Side-chain swaps in an antibody Fv against a bacterial mRNA interferase

The most distinctive residue at this site is the target's N-terminal methionine, which in the starting model reaches between the antibody's variable domains and rests against the framework of both. The target is a bacterial mRNA interferase, and the binder is an Fv with a heavy chain (HC) and a light chain (LC). All structures and outcomes here come from computational prediction, and none is measured in an assay.

Target sequence: MAMVAIKRFSVWGVDLDPTKGSEQSGFRPVLVISPDVMNNHLNTVIVAPMTTSLRGWPTRVQIEHQAKTGEVALDQIRTIDKIRLKKNMGLLETRFHRNIYSVLAEIFSK

Starting design: VH: QITLKESGPTLVKPTQTLTLTCTVSGFSSDDYDDNWIRQPPGKALEWLGVIYDEGETDYNAAFMSRLTITKDNSKNQVVLTMNNMDPVDTATYYCARVDFRENEGIKVYWGQGTLVTVSS VL: DIQMTQSPSSLSASVGDRVTITCKASQDISALVAWYQQKPGKAPKLLIYDADTRATGVPDRFSGSGYGTDFTFTISSLQPEDIATYFCQQTLNNPATFGQGTKLEIK

Predicted complex (target, then binder):
């Protein structure tokens, strides 16, 4: 049997940090952007939030996922503990991957 | 349709090196990970290691001092090398490919398995 | 390493019965568990991943649930072809680790 792993460019529903004394703030979709060797070896993954608000900023990538239009917010990447990944929402279509790489390269290179 | 087949010796003496080759036919995806797993007779599956699409590897710490996984994409082969075999290493050895497809979810393809017996 | 403890180790049931198998992880693994069927002499077959997602082509009678450390696999109406060993796997971290299995027999 092979390993069924957390995959780069998979979309996950994540619990946002519960605030002290209140209910959890709820389900938010994120895109895993860290490589698979990290995803399956470390306790954490690097993710970018996804939203249906279309802002069109240079650090945002417009996508379609599960018949919904939205944006991947590469300006808001963060590291989260893998145990916060609650629901696998499938892989982002390959046609969007190149644009995500391109935006990441613009953010982190001269 | 992807088909995997393990090949190599079925009988190995203690201290010898085992080399198993997984040959993959019918390639259908560019995004996959290749794993080696074994199952001792009557016991649970034991994961040995993985080679990722990019060529990076990760190994089960219990075996990593004597275990190497490599691949040759020109031949569609994934090779397991395991040094210093012992009778407790007797098991059925499987290669397995996890294939990630946008519209079909996760697919896992297993080889038929090959029983490797380690005895004097 | 994360240990997966499965119960029962064996189970006998009749065609049409509801069958339930459980797995407990040694730590919180979120929903990151998979369930497999293995028939004698054959490679395992993935049935469920991410605790409750059926793999492509798996019949509706197979289901899974759970979160955190306690996980359940259910066959809603046992069929003759379901005779096999069933086991769980945590998918949170390498090394992948597996339950010891539940041998299912049909009366």
């Amino acid at each position: 049997m092979a390993m069924v792993a957390i995959k780069r460019f998979s979309v996950w529903g994540v619990d946002l940090d519960p605030t002290k004394g209140s209910e959890q703030s709820g389900f938010r979709p994120v895109l895993v952007i860290s490589p698979d060797v990290m995803n399956n070896h470390l306790n954490t993954v690097i993710v970018a939030p996804m939203t249906t608000s279309l802002r069109g900023w240079p650090t945002r990538v417009q996508i379609e996922h599960q018949a919904k239009t939205g944006e991947v917010a590469l300006d808001q990447i963060r590291t989260i503990d893998k145990i916060r990944l609650k629901k696998n929402m499938g892989l982002l279509e390959t046609r969007f991957h190149r644009n995500i790489y391109s935006v990441l390269a613009e953010i982190f290179s001269k | 349709q992807i088909t995997l087949k393990e090949s190599g010796p079925t009988l190995v003496k203690p201290t010898q090196t085992l080399t198993l080759t997984c040959t993959v036919s019918g390639f259908s995806s560019d995004d996959y990970d290749d794993n080696w797993i074994r199952q001792p007779p009557g016991k649970a599956l034991e994961w040995l290691g993985v080679i990722y699409d990019e060529g990076e590897t990760d190994y089960n710490a219990a075996f990593m001092s004597r275990l190497t996984i490599t691949k040759d994409n020109s031949k569609n082969q994934v090779v397991l090398t395991m040094n210093n075999m012992d009778p407790v290493d007797t098991a059925t050895y499987y290669c397995a490919r996890v294939d990630f497809r946008e519209n079909e979810g996760i697919k896992v393809y297993w080889g038929q398995g090959t029983l490797v017996t380690v005895s004097s | 390493d994360i240990q997966m403890t499965q119960s029962p180790s064996s189970l006998s049931a009749s065609v049409g019965d509801r069958v339930t198998i459980t797995c407990k992880a040694s730590q919180d693994i979120s929903a990151l568990v998979a369930w497999y069927q293995q028939k004698p002499g054959k490679a395992p077959k993935l049935l469920i991943y991410d605790a409750d997602t059926r793999a492509t082509g798996v019949p509706d009678r197979f289901s899974g649930s759970g979160y955190g450390t306690d996980f359940t696999f259910t066959i809603s109406s046992l069929q003759p072809e379901d005779i096999a060993t069933y086991f769980c796997q945590q998918t949170l971290n390498n090394p992948a680790t597996f339950g010891q299995g539940t041998k299912l027999e049909i009366k």

Numbering runs sequentially along each chain and follows no antibody scheme. Binder residues carry HC or LC, and residues without a prefix belong to the target. Each variant is made from the running best and compared with it.

HC E54R ranks far worse than the starting design, which remains the running best. The glutamate, in CDR-H2, forms a salt bridge with target R8. The variant cannot be placed reliably on the target, so its contacts are unknown, but a reasonable inference is that arginine turns an attraction into a repulsion.

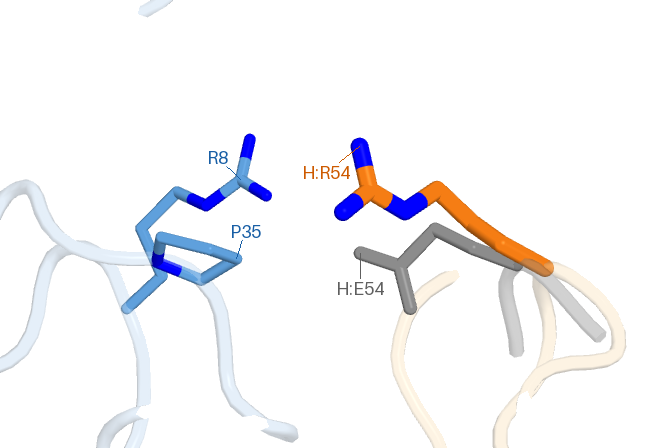
HC E54R laid onto the earlier design's pose, with the old side chain in gray, the new one in orange and target R8 and P35 in blue. In every panel, a dashed line is a polar contact in that particular model; the text counts only contacts that most of the models share.

HC R101Y ranks better and becomes the running best. This CDR-H3 position only grazes target L91 with either side chain, and elsewhere LC L32 loses its contact with I6. The contacts do not explain the gain.

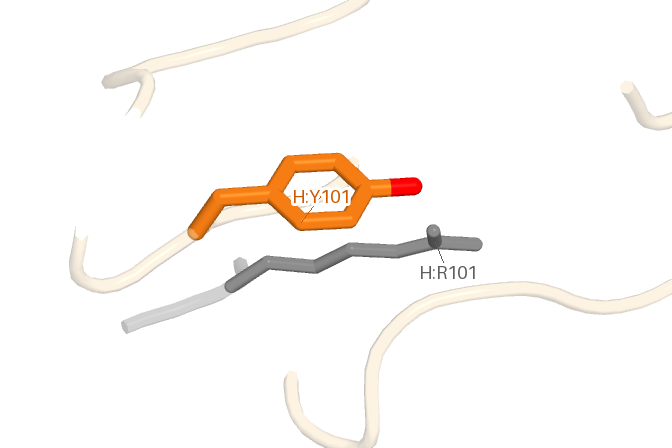
HC R101Y, with no target residue near enough to be drawn.

With LC T91W, computed binding goes down sharply. The CDR-L3 threonine has no consistent target contact, whereas tryptophan presses against A5, I6 and W12, and nearby LC residues pick up contacts too. More contact need not mean a better fit: the large ring may crowd the target's N-terminal tail.

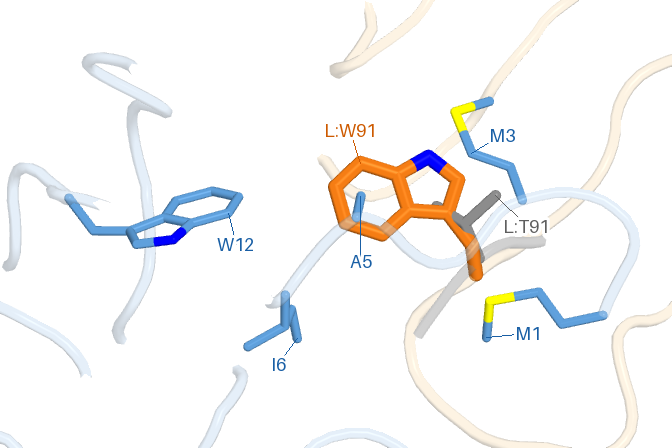
LC T91W with target M1, M3, A5, I6 and W12.

HC D58N ranks worse. In CDR-H2, the aspartate lies against target H41 and hydrogen bonds to it, while asparagine hardly reaches the histidine. The two side chains are almost the same size, which suggests that the charged carboxylate is the better acceptor here. The salt bridge from HC D33 to K7 also disappears.

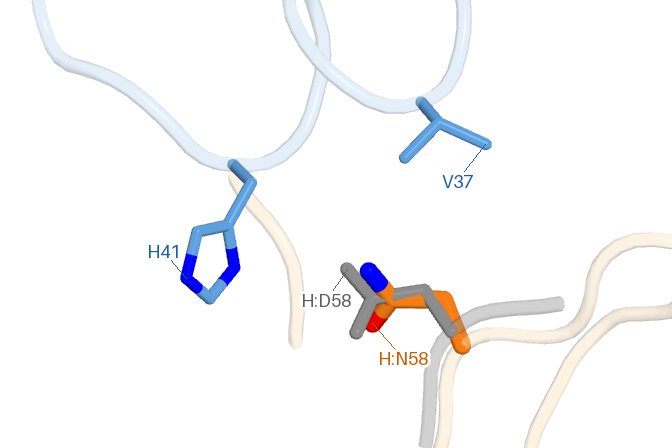
HC D58N with target V37 and H41.

The swap HC Y52W lowers computed binding. The CDR-H2 tyrosine sits on D36 and V37 in a target helix. Tryptophan keeps both and adds N40, but HC D33 loses its bridge to K7, along with its proximity to D36. The wider ring perhaps disturbs how the neighbouring loop meets the target.

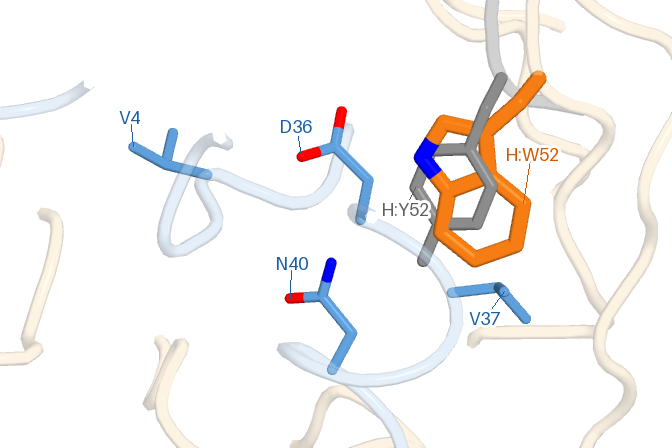
HC Y52W with target V4, D36, V37 and N40.

LC Q89Y ranks worse than the running best. Glutamine, at the base of CDR-L3, only brushes target A2 and M3, while tyrosine makes firmer contact with M1 and M3. Despite this and some added hydrogen bonds elsewhere, the ring may take up space the tail needs between the two domains.

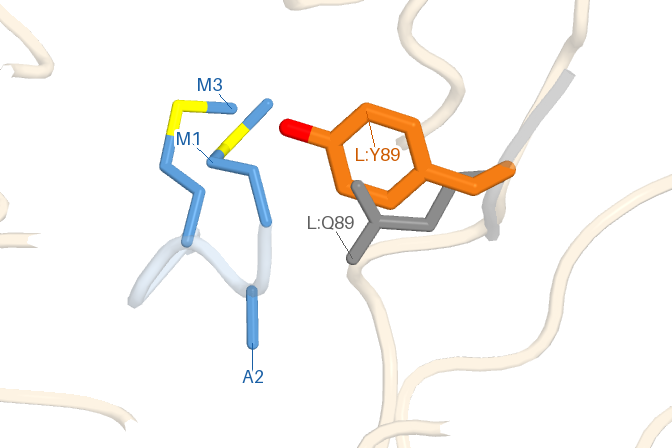
LC Q89Y with target M1, A2 and M3.

LC N94G leaves the ranking about level and is not carried forward. The CDR-L3 asparagine rests on target N40, and their backbones share a hydrogen bond. Glycine gives up the packing but keeps that bond and adds another from its backbone to N40. The main chain appears to do the useful work here.

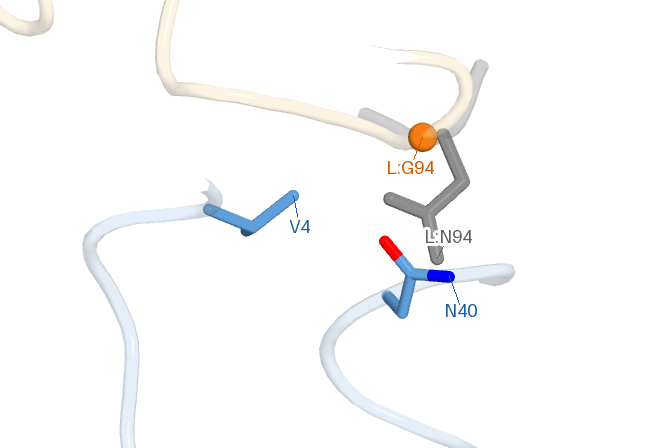
LC N94G with target V4 and N40.

Computed binding goes down with HC N35M. The CDR-H1 asparagine sits against target A2, whereas methionine loses that contact and only skims V4. A longer, nonpolar chain seems a poor substitute for a compact amide beside the tail.

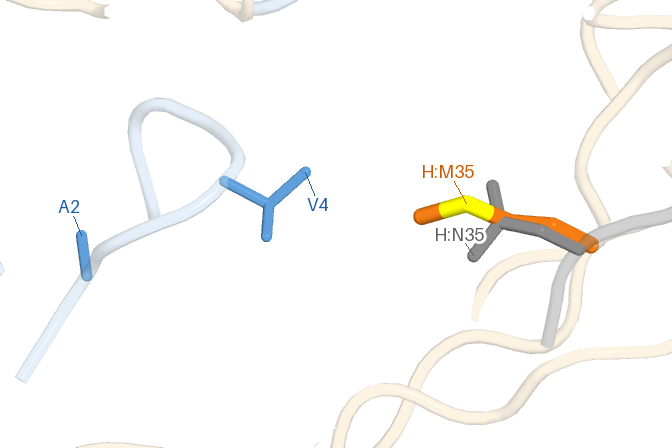
HC N35M with target A2 and V4.

LC S30V ranks worse. Serine in CDR-L1 both touches target I83 and hydrogen bonds to the backbone of L85. Valine preserves the I83 contact but has no hydroxyl, so the missing hydrogen bond is the likely cost.

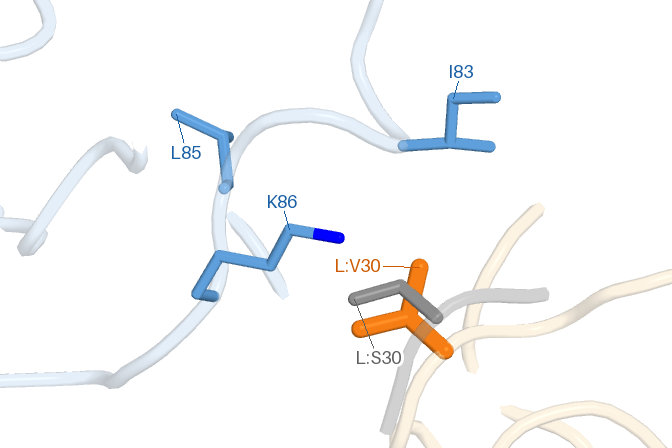
LC S30V with target I83, L85 and K86.

After LC L92V, computed binding is essentially unchanged, and the running best keeps its leucine. The shorter valine no longer leans on target K82, but the hydrogen bond from the CDR-L3 backbone to that lysine survives. Side-chain packing may matter little here, though contacts gained and lost elsewhere blur the comparison.

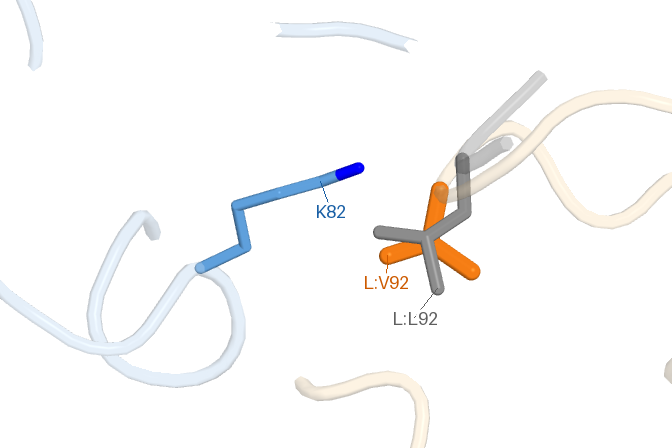
LC L92V with target K82.

LC T91I ranks worse. Isoleucine meets target M3 and A5, where threonine has no stable partner. As with tryptophan at this position, a larger hydrophobic group adds contact with the tail without helping. Either the extra bulk or the loss of the hydroxyl could account for both results.

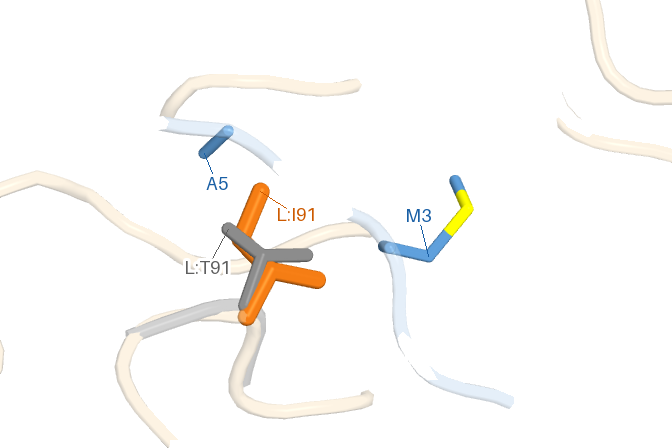
LC T91I with target M3 and A5.

With HC D33Y, computed binding goes up, and the swap joins HC R101Y in the running best. The CDR-H1 aspartate bridges to target K7 but also sits near the negative D36. Tyrosine lies against A5, K7 and D36 and hydrogen bonds to D36, N40 and the backbone of I6. Meanwhile, HC D53 gains a salt bridge to K7. The benefit plausibly comes from replacing a repulsion with packing and hydrogen bonds, while the lysine still has acidic partners.

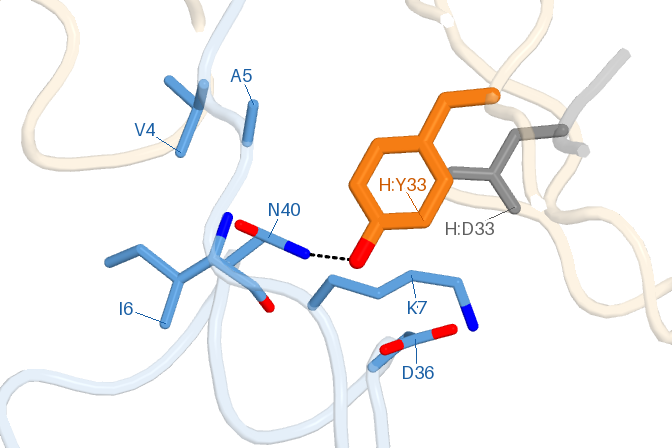
HC D33Y with target V4, A5, I6, K7, D36 and N40.

HC I106P ranks better and is carried forward. The CDR-H3 isoleucine makes only glancing contact with target A2 and N88, while proline settles against M1. Elsewhere, LC Y36 loses a hydrogen bond to the A2 backbone and LC Q89 loses its packing with M3. Proline restricts the backbone, so it may hold the loop in a shape that suits the tip of the tail.

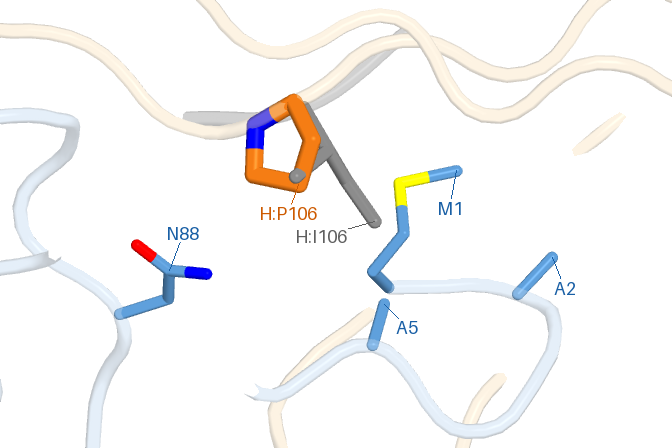
HC I106P with target M1, A2, A5 and N88.

HC N35L ranks far worse. In the running best, the asparagine now contacts target M3, and leucine meets M1 instead. Nearby, HC D31 loses its packing with K7 and L91, and HC Y33 loses its bond to the I6 backbone. Together with the methionine result, this suggests that a small polar residue here helps seat the tail.

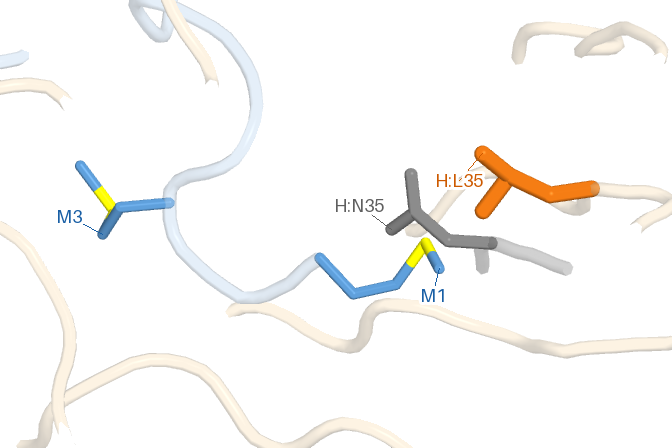
HC N35L with target M1 and M3.

LC A96F brings computed binding down. The CDR-L3 alanine is only just in reach of target V4, whereas phenylalanine contacts both M3 and V4. HC Y33, HC W47 and HC V50 also gain contact with V4, but M3 loses HC V98 and LC T91, and A5 loses HC Y33. The ring probably pushes the tail into a less favorable position.

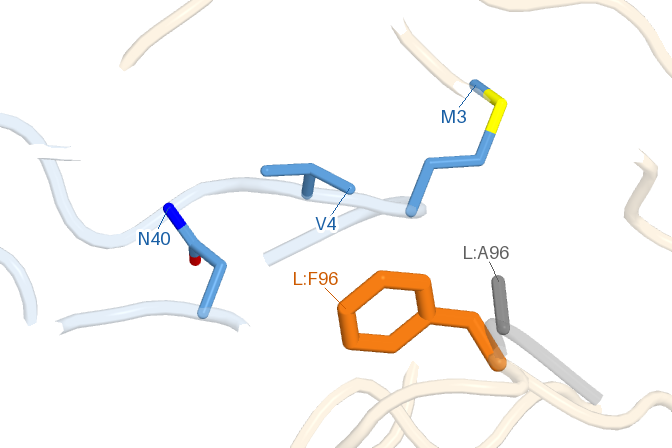
LC A96F with target M3, V4 and N40.

The best design overall is HC R101Y + HC D33Y + HC I106P. It ranks far better than the start, and its interface is predicted with confidence.

Final design: VH: QITLKESGPTLVKPTQTLTLTCTVSGFSSDDYYDNWIRQPPGKALEWLGVIYDEGETDYNAAFMSRLTITKDNSKNQVVLTMNNMDPVDTATYYCARVDFYENEGPKVYWGQGTLVTVSS VL: DIQMTQSPSSLSASVGDRVTITCKASQDISALVAWYQQKPGKAPKLLIYDADTRATGVPDRFSGSGYGTDFTFTISSLQPEDIATYFCQQTLNNPATFGQGTKLEIK

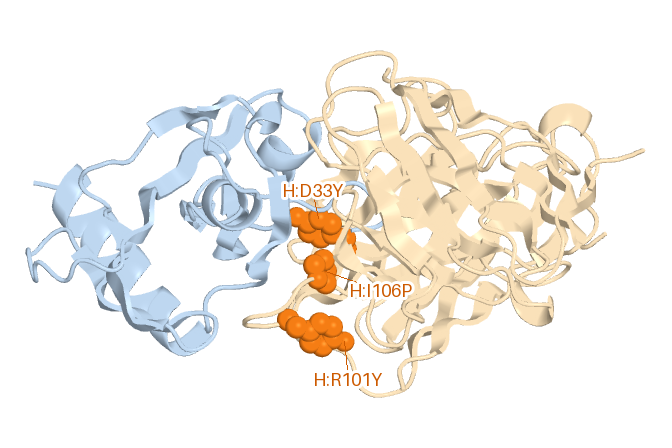
The whole final complex, with the target in pale blue, the binder in pale orange and the side chains that differ from the start as orange spheres.

For this target, the predictions favor a binder that cradles the N-terminal tail without crowding it. In the final model, M1 lies against HC P106, HC V108, LC L46 and LC Y49, while M3 reaches HC N35, HC I37, HC V98 and HC W110. Proline is preferred at HC 106, with compact polar residues at HC 35 and LC 91.

Around K7 and the helical stretch from D36 to H41, they favor tyrosines at HC 33 and HC 52, acidic partners for K7 at HC 31 and HC 53, and aspartate at HC 58 for H41. Tyrosine is also preferred at HC 101, although its final contact with L91 is through the backbone. On the light chain, the hydroxyl at LC 30 appears to matter, while LC 92 and LC 94 bond through their backbones and tolerate the smaller residues tried.

The changes to avoid are a positive charge facing R8, an acid at HC 33 beside D36, tryptophan at HC 52, and bulkier or greasier side chains at HC 35, LC 89, LC 91 and LC 96. Several of these add contacts and still lower predicted binding.